User: The target is an HTH merR-type domain-containing protein from Enterococcus. What is its binding site like?

Target: MFSTLRKWLESDELRIGISELSKMSQTSPRQLRYWEEKGYITSINSDSSGHRSYRLQAVVTVEMIKYYLDQGFTLTKAAEKAQDRLTKVQHIRTVFSKFIKDSEVIDDRYVLFTIGKFEEKNERLLIVHDLKKDTLDYHVIVGCDPIDYAAYCTKKT

Starting minibinder: MLSFSFSDAIKFVKKNAGSSLLKHLFKHHDKRLKRELKKAEKNGEDTTVVYEEKNSEFEELLKELAFLMMLLFGRRERERER

Modelled complex:
């Protein structure tokens, strides 16, 4: 599910110079170099040509640090919180990549997805998100037959 | 877990990461696409298929990026938009 994004986040082909990163994030080049020195972000090829460049993931990291700085945390705390959040999102992405087997959107209102079969039990978890009511419903589906997603969409107006 | 149309993914990424990131991504995609089309011509491959395949990959990237940003910032950004 996030395989294309992961390739680009980690790619050395997509390079963002320190001036571009500075403009994108509204964070001075001096601050970015300091954050790199502290280990909060990592550059590419910093030792080969003298030019600092960054992967796409560095943009995400810088924006998350700024998010916590804007909430009033110190830089050290903001960086800690940013790393914790990014790590948790990576775990969530890994789990989704392993278990989500199918998804459907019905009537621009119901988002349904199926978490894969649990080992030996041949059970699937169907999750239904009603976008209008902002509710989640859960159903255990036994077997491998195609799921009639429309049967799980309940209109309660 | 919201699904994004390509147009909605572009708007969401622009709002949360700014137009500079989008410009950089489109520029990189354009360079990559030109390189792959030249390879296809050299190999006698159907360039229309390569063109569609690479654009579909880029579209998926932007949808995935929009979803990542929603996970990182989405609740607060959506509340502000309302």
């Amino acid at each position: 599910m996030f395989s294309t994004l992961r390739k680009w986040l980690e790619s050395d082909e997509l390079r963002i110079g320190i001036s571009e990163l500075s403009k994108m994030s509204q964070t001075s080049p001096r601050q970015l170099r300091y954050w790199e020195e502290k280990g909060y972000i990592t550059s590419i090829n910093s030792d080969s040509s003298g030019h600092r460049s960054y992967r796409l993931q560095a943009v995400v990291t810088v924006e998350m640090i700024k998010y916590y700085l804007d909430q009033g945390f110190t830089l050290t705390k903001a960086a800690e919180k940013a790393q914790d959040r990014l790590t948790k999102v990576q775990h969530i992405r890994t789990v989704f990549s392993k278990f989500i087997k199918d998804s459907e959107v019905i009537d621009d209102r119901y988002v349904l997805f199926t978490i894969g079969k649990f080992e030996e039990k041949n059970e699937r978890l169907l999750i239904v998100h009603d976008l209008k009511k902002d509710t989640l419903d859960y159903h255990v589906i036994v077997g491998c037959d195609p799921i009639d997603y429309a049967a799980y969409c309940t209109k309660k107006t | 877990m919201l699904s994004f149309s390509f147009s909605d993914a572009i708007k969401f990424v622009k709002k949360n990461a700014g137009s500079s990131l989008l410009k950089h991504l489109f520029k990189h995609h354009d360079k990559r696409l030109k390189r792959e089309l030249k390879k296809a011509e050299k190999n006698g491959e159907d360039t229309t298929v390569v063109y569609e395949e690479k654009n579909s990959e880029f579209e998926e990237l932007l949808k995935e990026l929009a979803f990542l940003m929603m996970l990182l910032f989405g609740r607060r950004e959506r509340e502000r938009e309302r």

Reply: The site is largely helical, with hydrophobic residues such as Leu5, Trp8, Val60 and Val89 bordered by charged ones. The 82-residue binder meets it through its second and third helices. All structures and binding effects here are computed, and none are measured.

User: Does a mutant with isoleucine in place of Glu64 and alanine in place of Leu72 match, exceed or fall short of the starting binding?

Reply: It is predicted to fall short, with no reliable placement on the target. On the binder's third helix, Glu64 hydrogen-bonds to the backbone of target Thr4 and Leu5, while Leu72 nestles among target Met64, Arg85, Leu86 and Val89. An isoleucine side chain cannot hydrogen-bond and alanine fills little space, so either swap could be responsible. The start remains the working design.

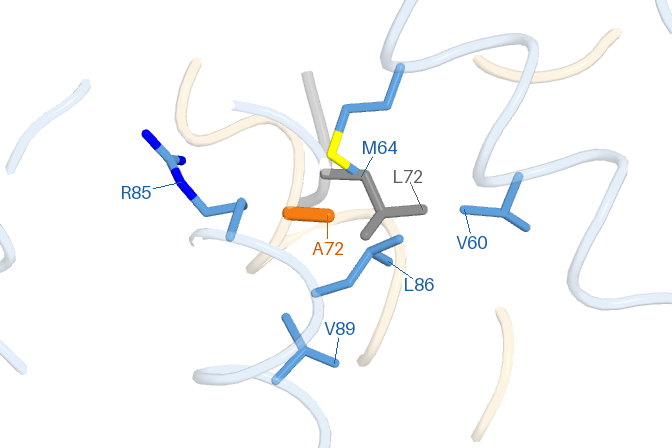
Alanine in place of Leu72 near target Met64, Leu86 and Val89, with the old side chain gray, the new one orange and target residues blue. The close-ups each come from a single predicted structure, whose polar contacts are dashed; the discussion ignores those that don't recur across predictions.

User: Should I worry that tyrosine in place of Leu68 might wreck binding?

Reply: No, predicted binding improves greatly. This third-helix leucine touches target Leu5 and Val60. Tyrosine keeps both and adds Phe2, Leu9 and Val89, suggesting that its ring fills the hydrophobic space more fully. Binder Arg78 and Arg80 also gain salt bridges to target Glu63. This becomes the working design.

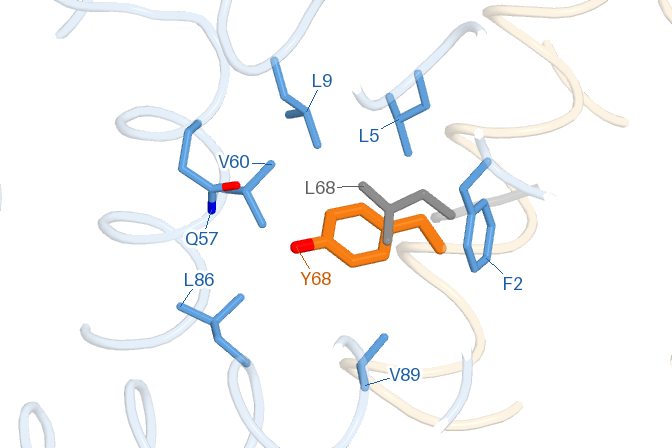
Tyrosine in place of Leu68, with target Phe2, Leu5, Leu9, Val60 and Val89.

User: Could isoleucine in place of His24, with phenylalanine in place of Leu72, boost affinity?

Reply: No, predicted binding drops sharply, and no convincing complex emerges. His24, on the second helix, hydrogen-bonds to target Glu20 and the Arg15 backbone, which isoleucine's side chain cannot do. Phenylalanine may also be too bulky for Leu72's niche, but the effects cannot be separated.

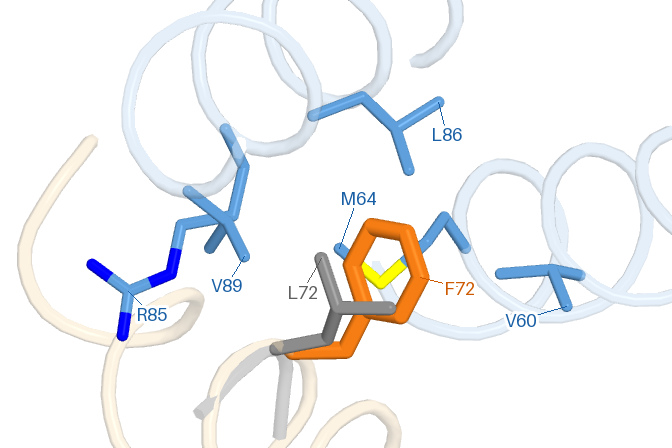
Phenylalanine in place of Leu72, laid onto the earlier design's pose beside target Met64, Leu86 and Val89.

User: Is binding better or worse with histidine in place of Glu57, serine in place of Tyr68 and lysine in place of Leu72?

Reply: Far worse in the prediction, which leaves the binder's position uncertain. Glu57, also on the third helix, only grazes target Thr4 and Trp8. Likelier causes are losing the ring at 68 and putting a charge in the mostly nonpolar surroundings of 72.

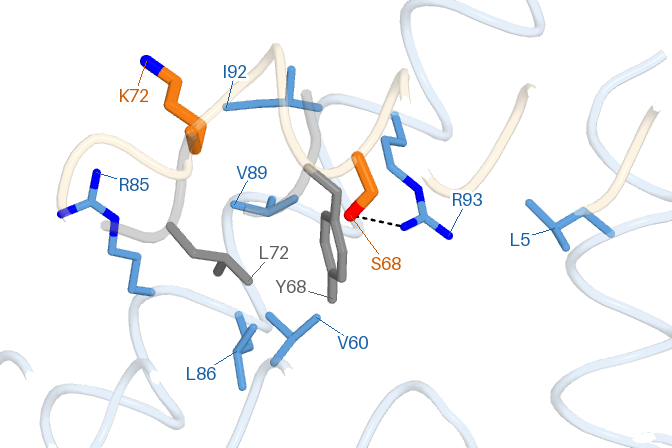
Serine in place of Tyr68 and lysine in place of Leu72, near target Leu5, Val60, Leu86 and Val89.

User: How does a mutant with leucine in place of Ala17, phenylalanine in place of Leu61 and histidine in place of Tyr68 compare?

Reply: Its predicted binding exceeds the working design's. On the first helix, Ala17 only brushes target Met24, whereas leucine rests against target Glu63. On the third, Phe61 keeps target Leu5 and Trp8 and trades Thr4 for Leu56. His68 retains only target Leu5 from tyrosine's packing, but hydrogen-bonds to target Arg93. No swap can take sole credit, and all three carry forward.

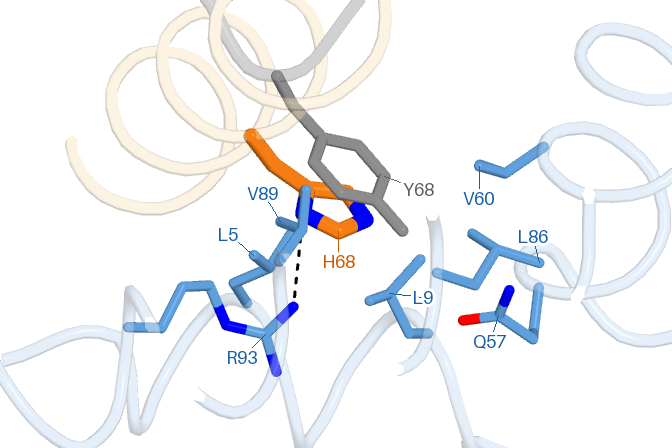
Histidine in place of Tyr68, with target Leu5, Val60, Val89 and Arg93.

User: I'm worried about isoleucine in place of Phe61 plus tyrosine in place of Arg82. Should I be?

Reply: Yes, binding is predicted to worsen. Isoleucine touches target Thr4 and Trp8 but misses Leu5 and Leu56. At the binder's tail, Arg82 forms a salt bridge with target Glu63 and a hydrogen bond to the Met24 backbone, while tyrosine finds no lasting partner. Either loss could matter.

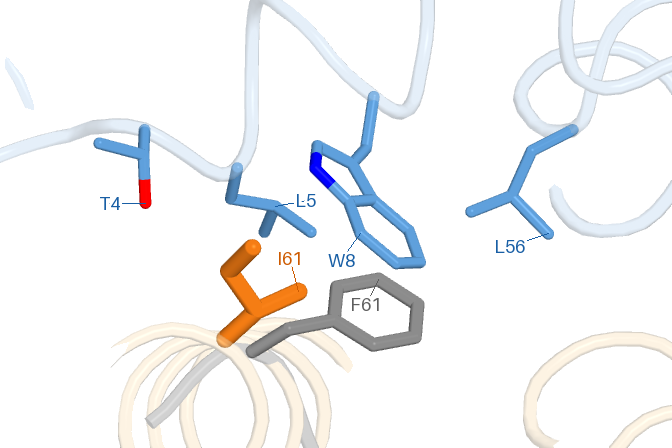
Isoleucine in place of Phe61, with target Thr4, Leu5, Trp8 and Leu56.

User: Could alanine in place of Phe67 strengthen binding?

Reply: No, predicted binding stays about level. This third-helix ring lies against target Phe2 and Phe96, and alanine keeps only Phe2, so the ring appears dispensable. The working design is unchanged.

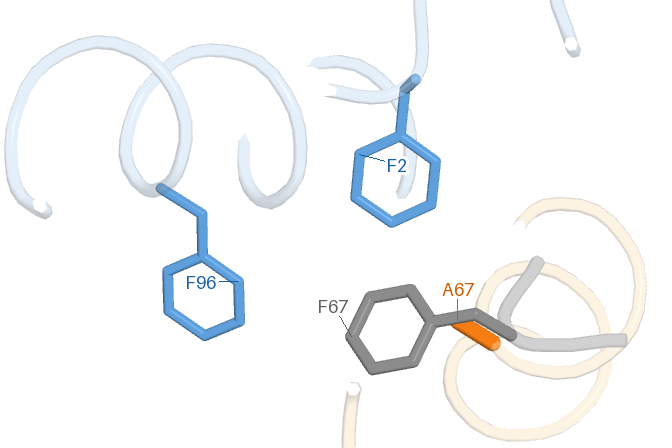
Alanine in place of Phe67, with target Phe2 and Phe96.

User: Tell me whether threonine in place of Leu65 leaves binding better or worse.

Reply: Far worse, as modelled, with no dependable bound arrangement. Leu65 meets target Leu5 from the third helix. Threonine is shorter, more polar and less suited to helices, so it may weaken both that contact and the helix presenting it.

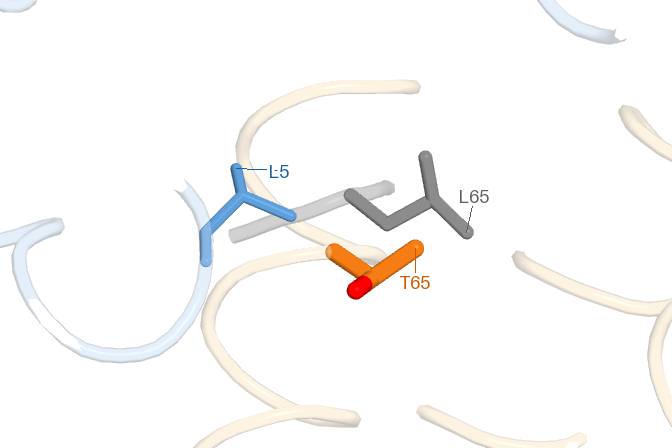
Threonine in place of Leu65, beside target Leu5.

User: Does the mutant with phenylalanine in place of Leu65 match, exceed or fall short of the working design?

Reply: It exceeds it in predicted binding. Where leucine meets just target Leu5, phenylalanine also reaches Leu9, Leu56 and Val60. Together with threonine's result, this suggests a hydrophobic hollow that rewards fuller occupation. Phe65 joins the working design.

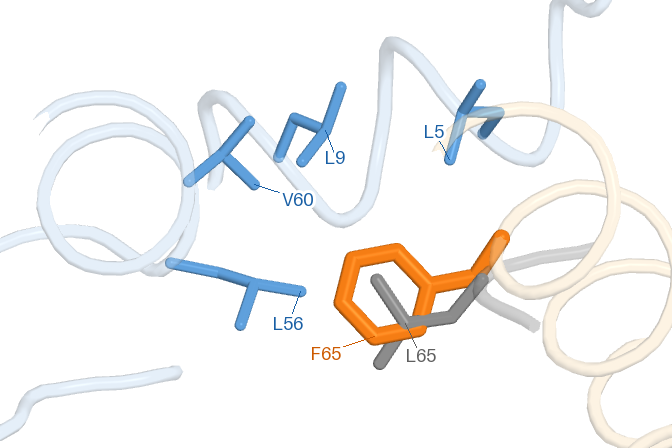
Phenylalanine in place of Leu65, with target Leu5, Leu9, Leu56 and Val60.

User: Should I be concerned about arginine in place of Leu2, aspartate in place of Ser20 and valine in place of Leu72?

Reply: Yes, binding is expected to weaken. In the binder's opening loop, arginine gives up leucine's contact with target Phe96. On the second helix, Ser20 skims target Met24, while aspartate forms a salt bridge with target Lys23. Val72 keeps most of leucine's neighbors, but packs against target Val60 instead of Arg85. Altered packing may outweigh the new bridge, though no swap is isolated.

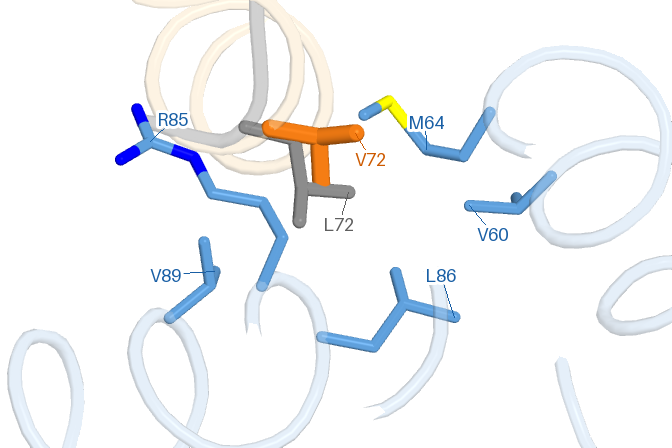
Valine in place of Leu72, with target Val60, Met64, Arg85, Leu86 and Val89.

User: Could phenylalanine in place of His24 raise affinity?

Reply: No, computed binding is about the same. The hydrogen bonds to target Arg15 and Glu20 disappear, but the ring still lies against Ile16, Glu20 and Met24 and adds Leu14. Extra packing plausibly offsets the lost bonds. His24 stays.

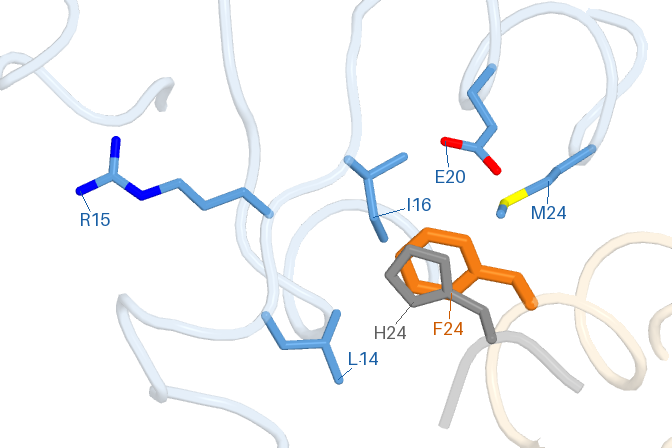
Phenylalanine in place of His24, with target Leu14, Arg15, Ile16, Glu20 and Met24.

User: Is methionine in place of Phe61 better or worse for binding?

Reply: Worse, by prediction. Methionine keeps target Leu5 and Trp8 but touches Thr4 instead of Leu56, and binder Phe65 loses target Leu9. Leucine and isoleucine at 61 also miss target Leu56, so a rigid ring may span this patch best.

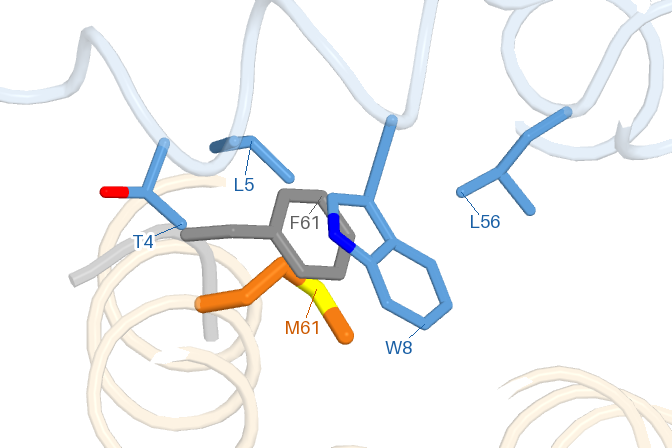
Methionine in place of Phe61, with target Thr4, Leu5, Trp8 and Leu56.

User: Does glutamate in place of Arg32 retain, raise or lower binding?

Reply: It roughly retains it in the prediction. Arg32, on the second helix, scarcely reaches target Trp8. Glutamate sits near the like charge of target Glu13 with no evident penalty, perhaps because water screens the repulsion. The swap is not kept.

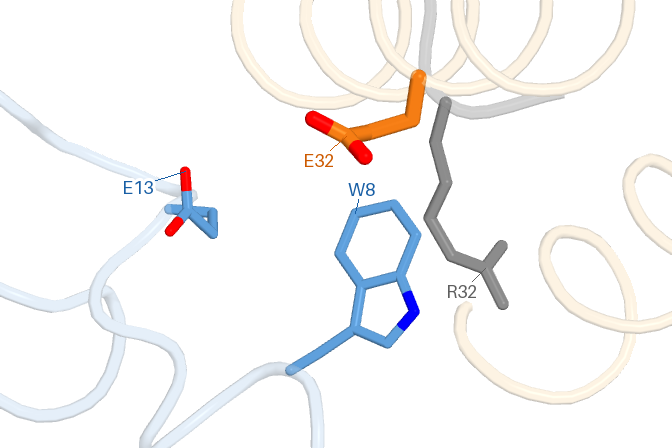
Glutamate in place of Arg32, with target Trp8 and Glu13.

User: Might phenylalanine in place of Ser3 and tyrosine in place of His28 spoil binding?

Reply: No, they are predicted to enhance it. Ser3, in the opening loop, hardly meets the target, whereas phenylalanine settles onto target strand residues Ser103, Val111 and Phe113. On the second helix, Tyr28 keeps histidine's partners, target Trp8, Glu13 and Leu14. Covering the largely nonpolar strand patch is a plausible explanation, but either swap may contribute. Both enter the working design.

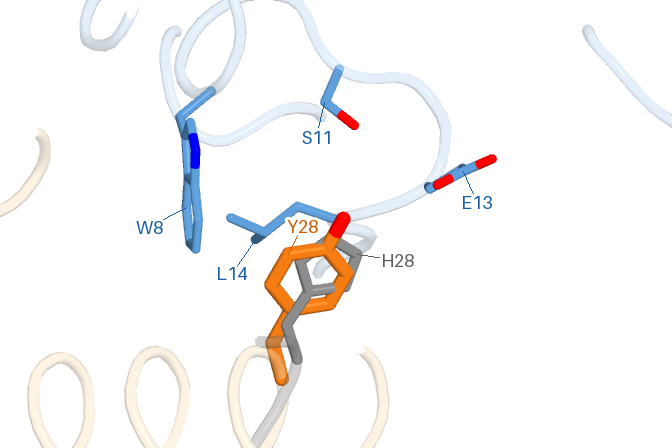
Tyrosine in place of His28, with target Trp8, Glu13 and Leu14.

User: Could arginine in place of Leu72 tighten binding?

Reply: No, predicted binding falls steeply. Arginine keeps target Met64, Leu86 and Val89 as neighbors and adds Val60, but loses the packing and backbone hydrogen bond with target Arg85. Burying a charge among nonpolar side chains is probably costly, which also fits the lysine mutant.

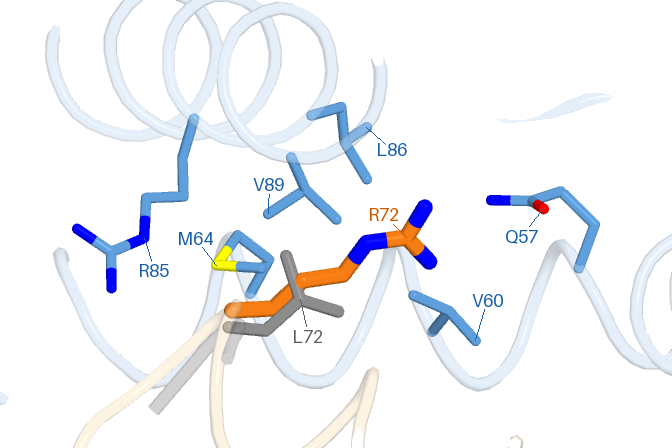
Arginine in place of Leu72, with target Val60, Met64, Arg85, Leu86 and Val89.

User: Tell me whether tyrosine in place of Arg76 makes binding better or worse.

Reply: Neither; predicted binding looks about equal. In the working design, this tail arginine has no stable target partner. Tyrosine reaches target Asp134, apparently to little effect, so Arg76 stays.

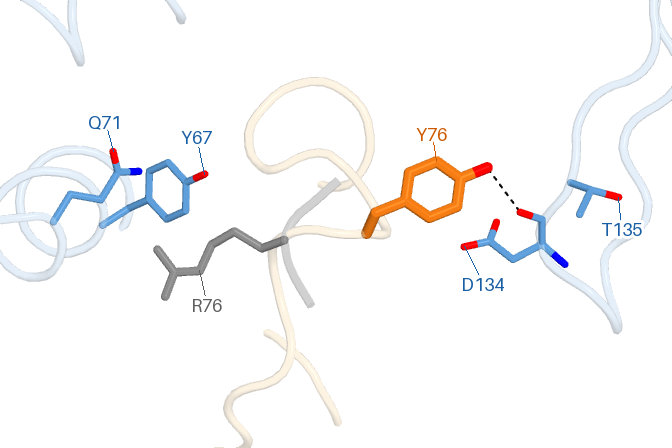
Tyrosine in place of Arg76, with target Tyr67 and Asp134.

User: Which design comes out best overall?

Reply: The one carrying Phe3, Leu17, Tyr28, Phe61, Phe65 and His68. It is predicted to bind far better than the start, with a confidently modelled interface.

Final design: MLFFSFSDAIKFVKKNLGSSLLKHLFKYHDKRLKRELKKAEKNGEDTTVVYEEKNSEFEEFLKEFAFHMMLLFGRRERERER

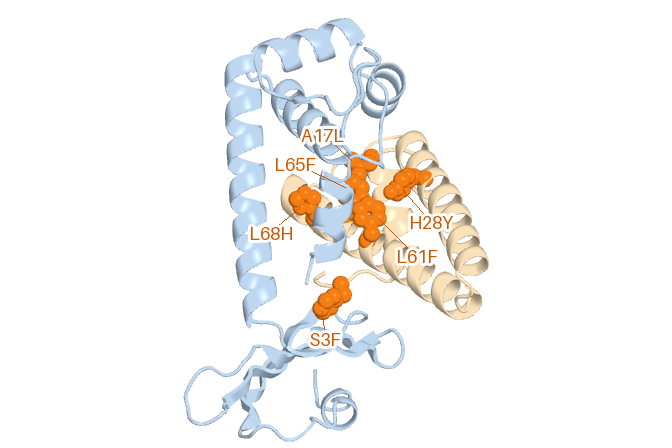
The whole final complex, with the target pale blue, the binder pale orange and side chains that differ from the start as orange spheres.

User: What does this target want from a binder?

Reply: The predictions favor a hydrophobic face on the binder's third helix: phenylalanine at 61 and 65 against target Leu5, Trp8, Leu9, Leu56 and Val60, and leucine at 72 among target Met64, Leu86 and Val89. At 68 they favor a ring, either tyrosine for packing or, alongside other swaps, histidine bonded to target Arg93.

Around that core, binder position 24 accepts histidine or phenylalanine, and aromatics at 3 and 28 help when introduced together. Positions 32, 67 and 76 tolerate the swaps tried.

The predictions argue against a small polar residue at 65, trading the ring at 61 for an aliphatic chain, and above all a positive charge at 72. Every mutant replacing Leu72 fares worse, although only arginine is tried alone.